Side-chain replacements in a minibinder for 6-carboxy-5,6,7,8-tetrahydropterin synthase

The target is bacterial 6-carboxy-5,6,7,8-tetrahydropterin synthase.

Target sequence: MYRIAKTFTFEAAHHLRDLPEEHKCARIHGHSYRVEITLESERLTATGFVDDFAELKPLGDYIGTSLDHRDLNQVLDDNPTSELLARHLADWFERHLAPDLNGRLIGVRVSETVNSWAEYLPASRREVTS

Starting binder sequence: GLTPAQKAELRALMLEMQDLMREGKNEEASVMNNKVSDFLKENGASEEDWELWMRFVMHGVDFDINRYL

Here is the predicted structure of the unmutated complex.
């Protein structure tokens, strides 16, 4: 089993719904987000990769055009917690990149700070032996 | 970068957004936040213009607009 990970960063604003008014997260505020995606494969490509990191560029382009310098409450349908942002990015990846890749998505981590993260592990994670 | 006229427009948008934040109208402020991001993108905002905007968002009603614009 081989594993690779790639990170992306962006800056965005959000506020969290369904919190008391006095809660700091109930007000609009910004973060420098870090996103880490993890892929695995039992088999490598002819070149010896899980996937070439360059093949992950479309995710970086999506982040840059749709999330960076945006208000996430206007991008996500759900409350824009780190957990739900991680799920949003995993869903995007499964729809737009996964069909073209050798590896499978194991998880997406989203960090709002250097000391913590939230991770979404897709329920459809599967072992592939093709 | 933004022209002086575009910076004056940015200042007016920042003031309106602070009023929404002071009133607790977070969904309206969220909509306005993306309108400002579109304005900056459409008008060729520099890295410094974007950094100013993100600093405004991070500080909210405590941001001193008159110091920077």
């Amino acid at each position: 089993m081989y594993r690779i990970a790639k990170t992306f960063t962006f800056e965005a604003a959000h506020h969290l719904r369904d919190l008391p008014e006095e809660h700091k997260c109930a007000r609009i505020h910004g973060h420098s987000y870090r996103v880490e995606i993890t892929l695995e494969s039992e088999r490598l490509t002819a070149t010896g990769f899980v996937d070439d990191f360059a093949e992950l560029k479309p995710l970086g382009d999506y982040i840059g055009t749709s999330l960076d310098h945006r208000d996430l409450n206007q991008v996500l349908d759900d409350n824009p917690t780190s957990e739900l942002l991680a799920r949003h990015l995993a869903d995007w990846f499964e729809r737009h990149l996964a069909p073209d890749l050798n590896g499978r998505l194991i998880g997406v981590r989203v960090s709002e700070t250097v000391n913590s993260w939230a991770e979404y592990l897709p329920a459809s994670r599967r072992e592939v032996t093709s | 970068g933004l022209t002086p006229a575009q910076k004056a427009e940015l200042r007016a948008l920042m003031l309106e957004m602070q009023d929404l934040m002071r009133e607790g109208k977070n969904e309206e402020a969220s909509v306005m936040n993306n309108k400002v991001s579109d304005f900056l993108k459409e008008n060729g905002a520099s890295e410094e213009d974007w950094e100013l905007w993100m600093r405004f968002v991070m500080h909210g009603v405590d941001f001193d607009i008159n110091r920077y614009l």

Every structure and every verdict on binding comes from a computed prediction of the interface, not from measurement.

Q: What does E27D/S30Y, in the binder's second helix, do to the starting design?

A: Predicted affinity is lower. Binder Glu27 originally hydrogen-bonds to target His15 and forms a salt bridge with target Arg17, while binder Ser30 hydrogen-bonds to target Asp71 and Gln74. The variant cannot be placed reliably. Aspartate may be too short, or tyrosine too bulky. The starting sequence remains the working design.

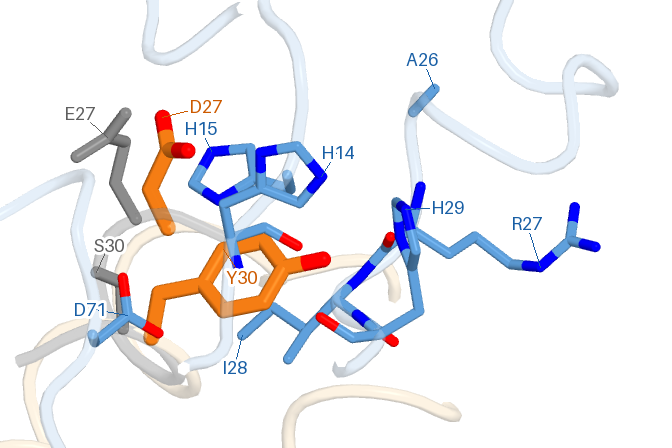
E27D/S30Y is overlaid on the earlier pose near target His15, Ile28 and Asp71, with old side chains gray, new ones orange and target residues blue. Each close-up shows one of several predicted models, with close polar atoms joined by dashes; the text goes by what most predictions agree on, which may be fewer bonds.

Q: How does D38W/M58Q, spanning the second and third helices, fare?

A: The pair is predicted to be deleterious. In the working design, binder Asp38 has a salt bridge with target Arg70, and binder Met58 lies against target Gly30 and His31. No dependable complex emerges for the variant, and this trial cannot separate the two replacements.

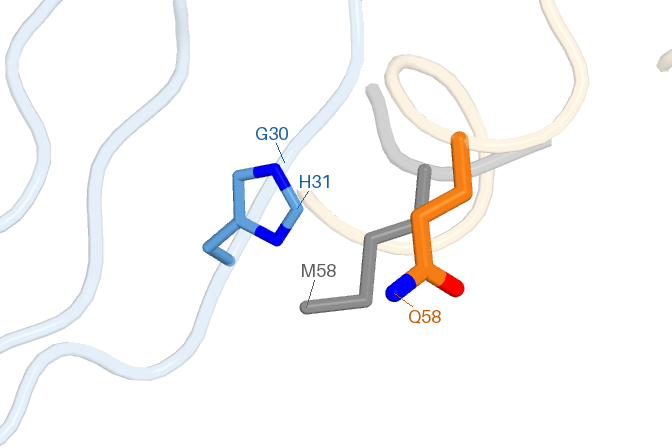
M58Q is shown beside target Gly30 and His31.

Q: What happens with M54H/M58R in the third helix?

A: Predicted binding is essentially unchanged, and the pair is not kept. Binder Met54 touches target Glu11, Ala12 and His69; histidine gives up Ala12 but adds a hydrogen bond to His69. Binder Arg58 forms a salt bridge with target Glu11 and hydrogen-bonds to target Ser32. Losses elsewhere, including the hydrogen bond from binder Asn33 to target Asp71, may offset these gains.

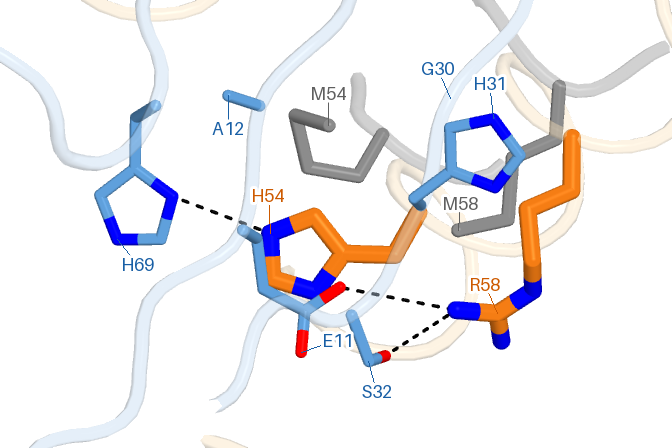
M54H/M58R appears with target Glu11, Ser32 and His69.

Q: What is the effect of S30M/M54D?

A: It is predicted to diminish binding, and the binder's placement becomes uncertain. Methionine cannot reproduce the hydrogen bonds of binder Ser30, while aspartate puts a negative charge where binder Met54 meets target Glu11. Either could be responsible.

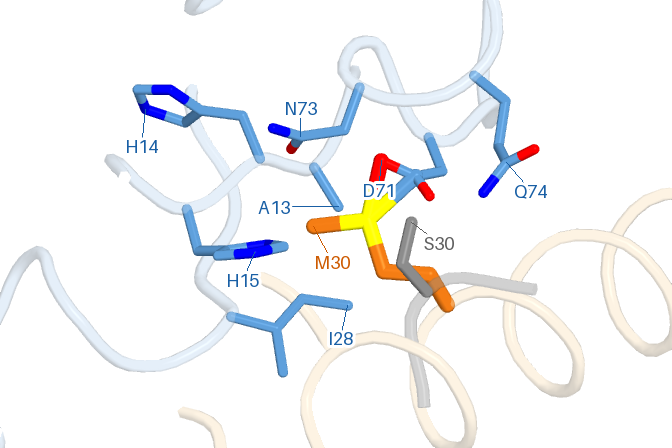
S30M is shown near target His15, Asp71 and Gln74.

Q: What does D38R do on its own?

A: Predicted binding is reduced, with no trustworthy bound structure. Binder Asp38 pairs with target Arg70, so reversing its charge plausibly turns attraction into repulsion.

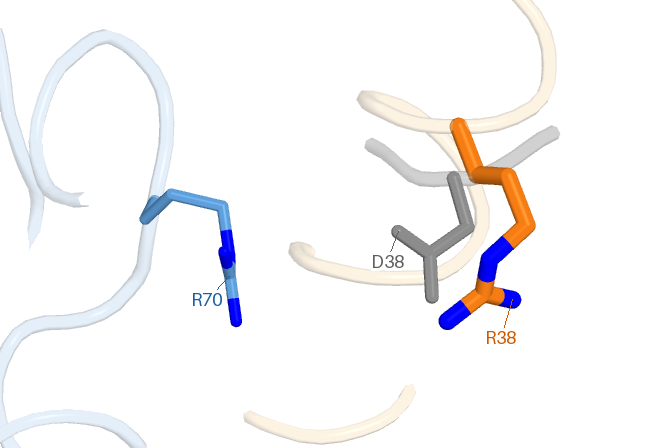
D38R is drawn with target Arg70.

Q: Where does S30N/M58L lead?

A: Predicted affinity is lower, and the variant has no well-defined position on the target. Asparagine may not fit where binder Ser30 bonds to target Asp71 and Gln74, and branched leucine may lie less well than binder Met58 against target Gly30 and His31.

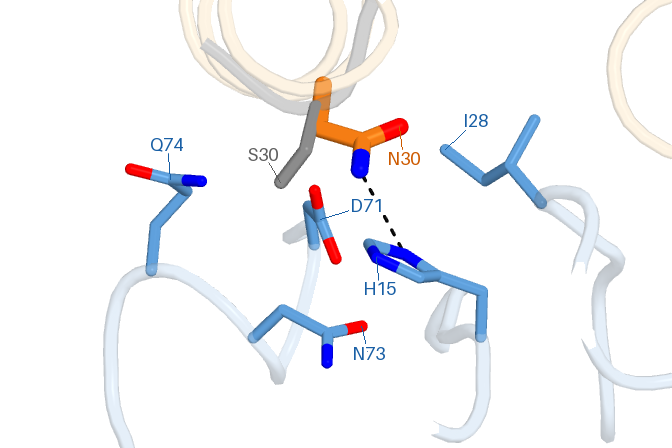
S30N is shown near target His15, Asp71 and Gln74.

Q: How does S37L/W50L, in the second and third helices, compare?

A: Predicted affinity is higher, and this becomes the working design. Binder Ser37 hydrogen-bonds to the backbone of target His69; leucine instead rests against target His69 and Arg70. Binder Leu50 only grazes His69, where tryptophan makes fuller contact. The histidine ring and arginine stalk may suit a nonpolar neighbor at binder position 37, although neither replacement is tested alone.

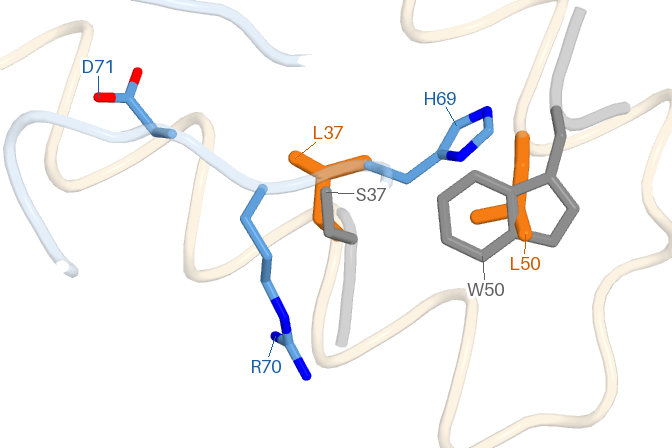
S37L/W50L appears beside target His69, Arg70 and Asp71.

Q: What follows from E27R/L50E?

A: The pair is predicted to be severely damaging, and no convincing pose is found. Binder Glu27 hydrogen-bonds to target His15 and Gln74 and pairs with target Arg17, which arginine would probably repel. The new charge at binder position 50, near target His69, may also contribute.

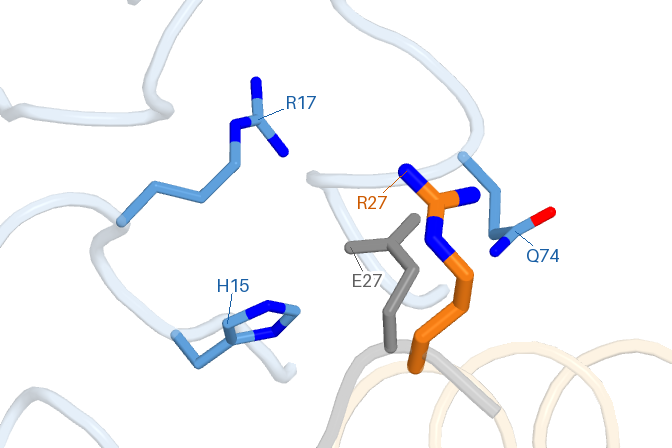
E27R is shown with target His15, Arg17 and Gln74.

Q: How does the working design respond to D38L/M54F?

A: These replacements are predicted to boost binding, and both carry forward. Binder Leu38 loses the salt bridge to target Arg70 and has no lasting partner, so that bridge appears dispensable here. At binder position 54, packing shifts from target Ala12, Ala13 and His69 to Glu11, Gly30 and His31. A flat ring may cover this strand surface well, but the credit belongs to the pair. Binder Met17 also gains contact with target Ile28, and binder Trp53 with target Ala12.

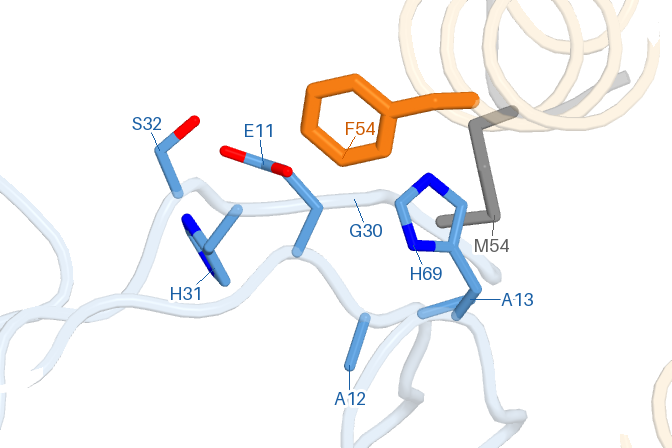
M54F is drawn among target Glu11, Gly30, His31 and their neighbors.

Q: What about A12E in the binder's first helix?

A: It is predicted to be neutral and is not retained. Neither alanine nor glutamate makes a persistent target contact there, which probably explains the indifference.

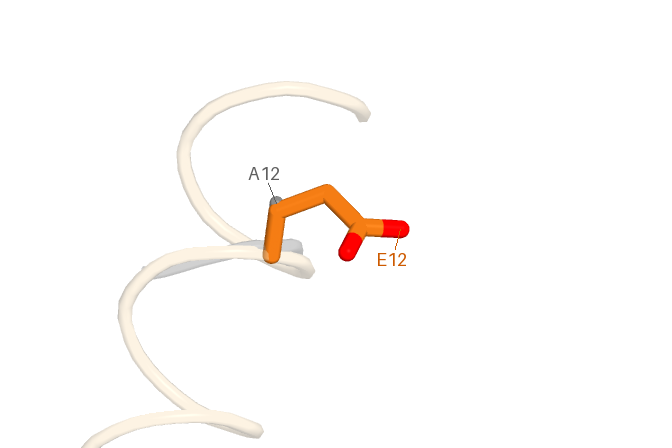
A12E is shown with no target residue near enough to draw.

Q: What does N26Y/E27M do in the second helix?

A: Predicted affinity is much lower, and the complex cannot be modelled with confidence. Binder Asn26 lies against target His15 and hydrogen-bonds to the backbone of target Ala26. Tyrosine may not fit there, and methionine lacks the charge that pairs binder Glu27 with target Arg17.

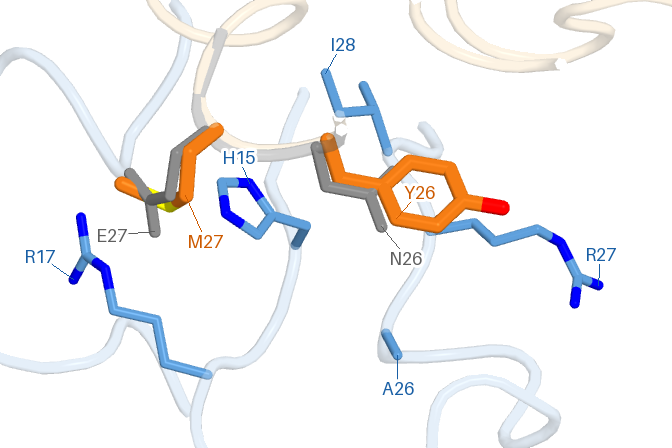
N26Y/E27M is overlaid on the earlier pose near target His15, Arg17 and Ala26.

Q: How does V31S, in the same helix, turn out?

A: Predicted binding is sharply reduced, with no reliable pose. Binder Val31 only brushes target Gln74, so its contacts do not explain so large an effect.

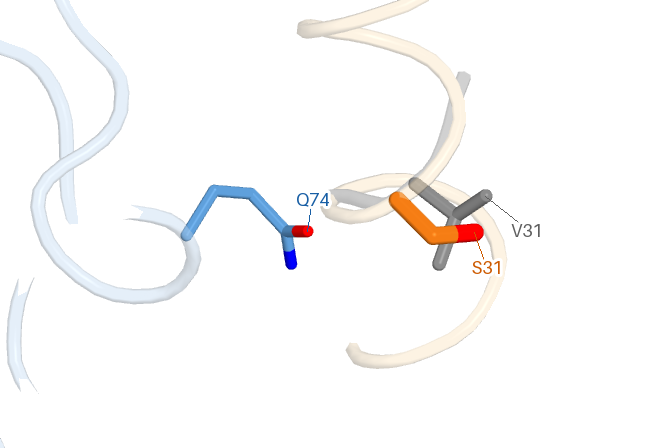
V31S appears next to target Gln74.

Q: And V31A/W53F?

A: This pair is predicted to be strongly deleterious, again leaving the placement unresolved. Binder Trp53, in the third helix, spans target Ala12, Ala13, His69 and Arg70, and a smaller ring may not reach them all. Since binder Val31 also changes, and is sensitive on its own, the loss cannot be assigned to W53F.

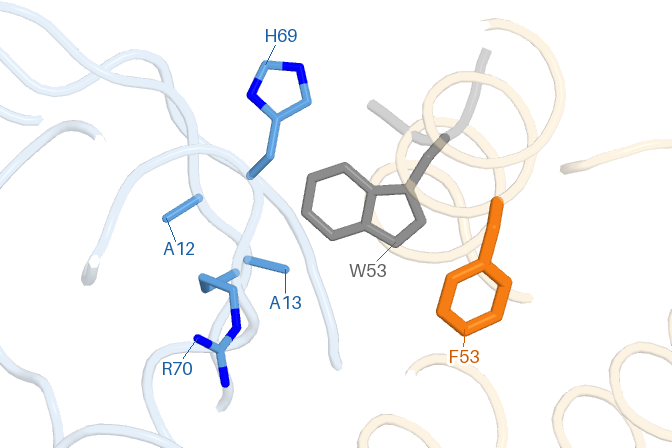
W53F is shown with target Ala12, Ala13, His69 and Arg70.

Q: What comes of N26K/S30N?

A: Predicted affinity is far lower, and no credible complex results. Lysine may lose the bond from binder Asn26 to the backbone of target Ala26. Asparagine, though polar, may be too large to copy the bonds from binder Ser30 to target Asp71 and Gln74.

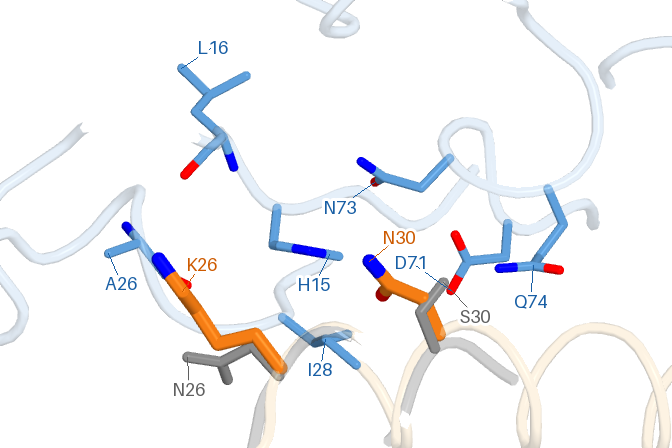
N26K/S30N is overlaid on the earlier pose near target Ala26, Asp71 and Gln74.

Q: What does K41R do in the second helix?

A: It is predicted to be advantageous and joins the working design. Both side chains put a positive charge near target Arg70, but binder Arg41 also packs against it. Flat guanidinium groups can stack despite their like charges, which may account for the gain.

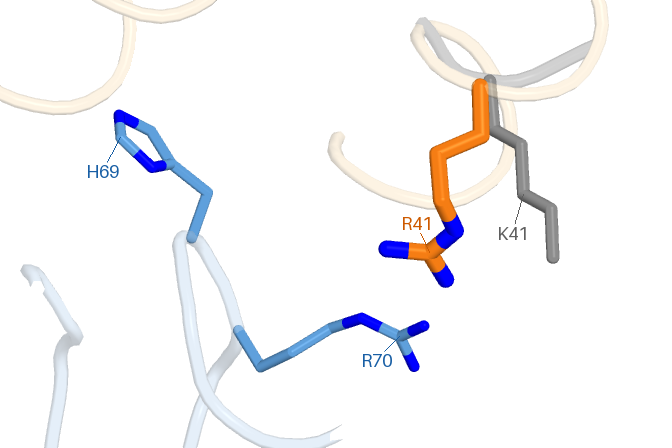
K41R is drawn with target His69 and Arg70.

Q: How does M58Q fare alone?

A: Predicted binding is greatly reduced. Binder Met58 rests on target Gly30, whereas glutamine finds no lasting partner. Packing from binder Glu27, Asn33 and Arg41 is also lost, although binder Val31 and Asn34 gain contacts. A polar amide probably covers the glycine surface less well than methionine.

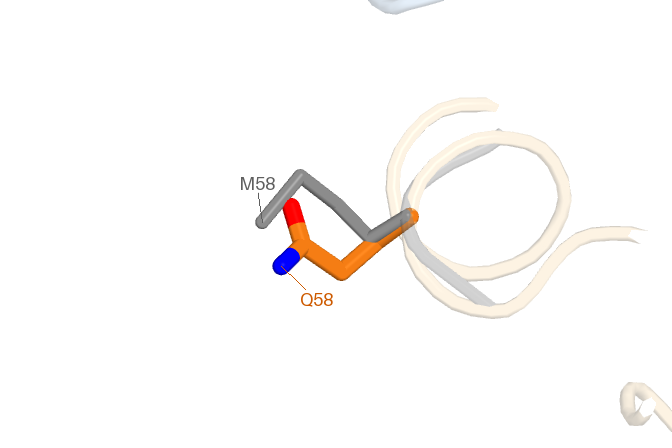
M58Q is shown with the old binder overlaid on the new pose and no target residue near enough to draw.

Q: What is the result of M32Q/E47R, in the second and third helices?

A: Predicted binding is improved, and both replacements are kept. Binder position 32 has no persistent target contact before or after, and binder Arg47 only skims target His69, where glutamate has no regular partner. These contacts do not explain the gain.

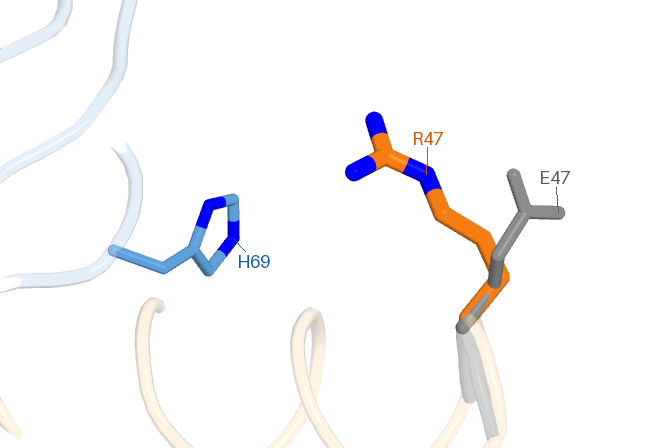
E47R appears near target His69.

Q: What happens with R47H/L50V?

A: Predicted affinity is much lower, and the pair is discarded. Binder His47 loses the faint contact with target His69, while binder Val50 still meets that residue, as leucine does. Elsewhere, binder Trp53 loses target Ala12 and Ala13, and binder Arg41 no longer packs against target Arg70. The shorter side chains may alter how the helices sit.

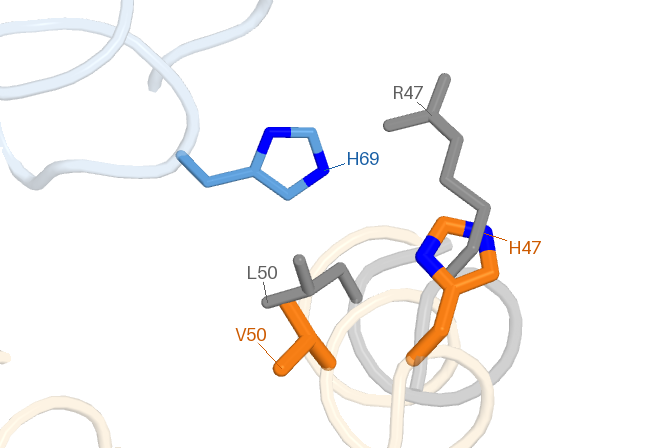
R47H/L50V is shown beside target His69.

The best design overall carries M32Q/S37L/D38L/K41R/E47R/W50L/M54F, and its predicted affinity is far higher than that of the start, with a confidently modelled interface.

Final binder sequence: GLTPAQKAELRALMLEMQDLMREGKNEEASVQNNKVLLFLRENGASREDLELWFRFVMHGVDFDINRYL

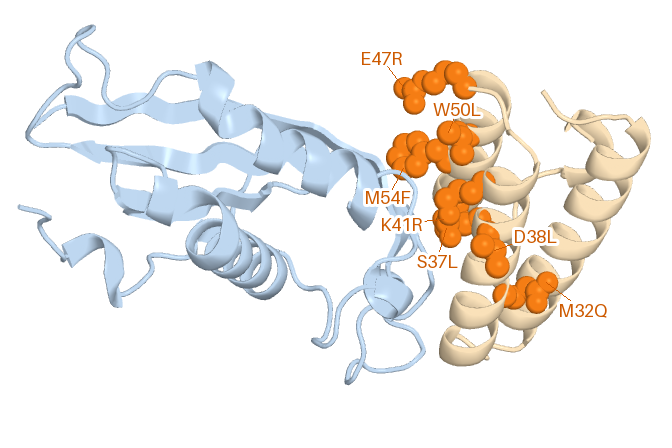
The whole final complex is shown with the target pale blue, the binder pale orange and the replaced side chains as orange spheres.

The predictions favor a polar patch on the binder's second helix: Asn26 for the backbone of target Ala26, acidic Glu27 for target His15 and Arg17, and small Ser30, with Asn33 and Asn34, for target Asp71 and Gln74. Beside it they favor nonpolar and aromatic packing. Binder Leu37, Leu50 and Trp53 gather around the target loop bearing His69 and Arg70, while binder Trp53, Phe54, Val57 and Met58 cover the target strands around Ala13 and Gly30. Binder Met17 meets target Ile28, and arginine is preferred to lysine at binder position 41.

The predictions disfavor serine at binder position 31, arginine at 38 and glutamine at 58, each tested alone. Paired trials also caution against enlarging binder Ser30, replacing Asn26 or Glu27, or shrinking Arg47, Leu50 or Trp53, though they cannot assign the cost to any one replacement.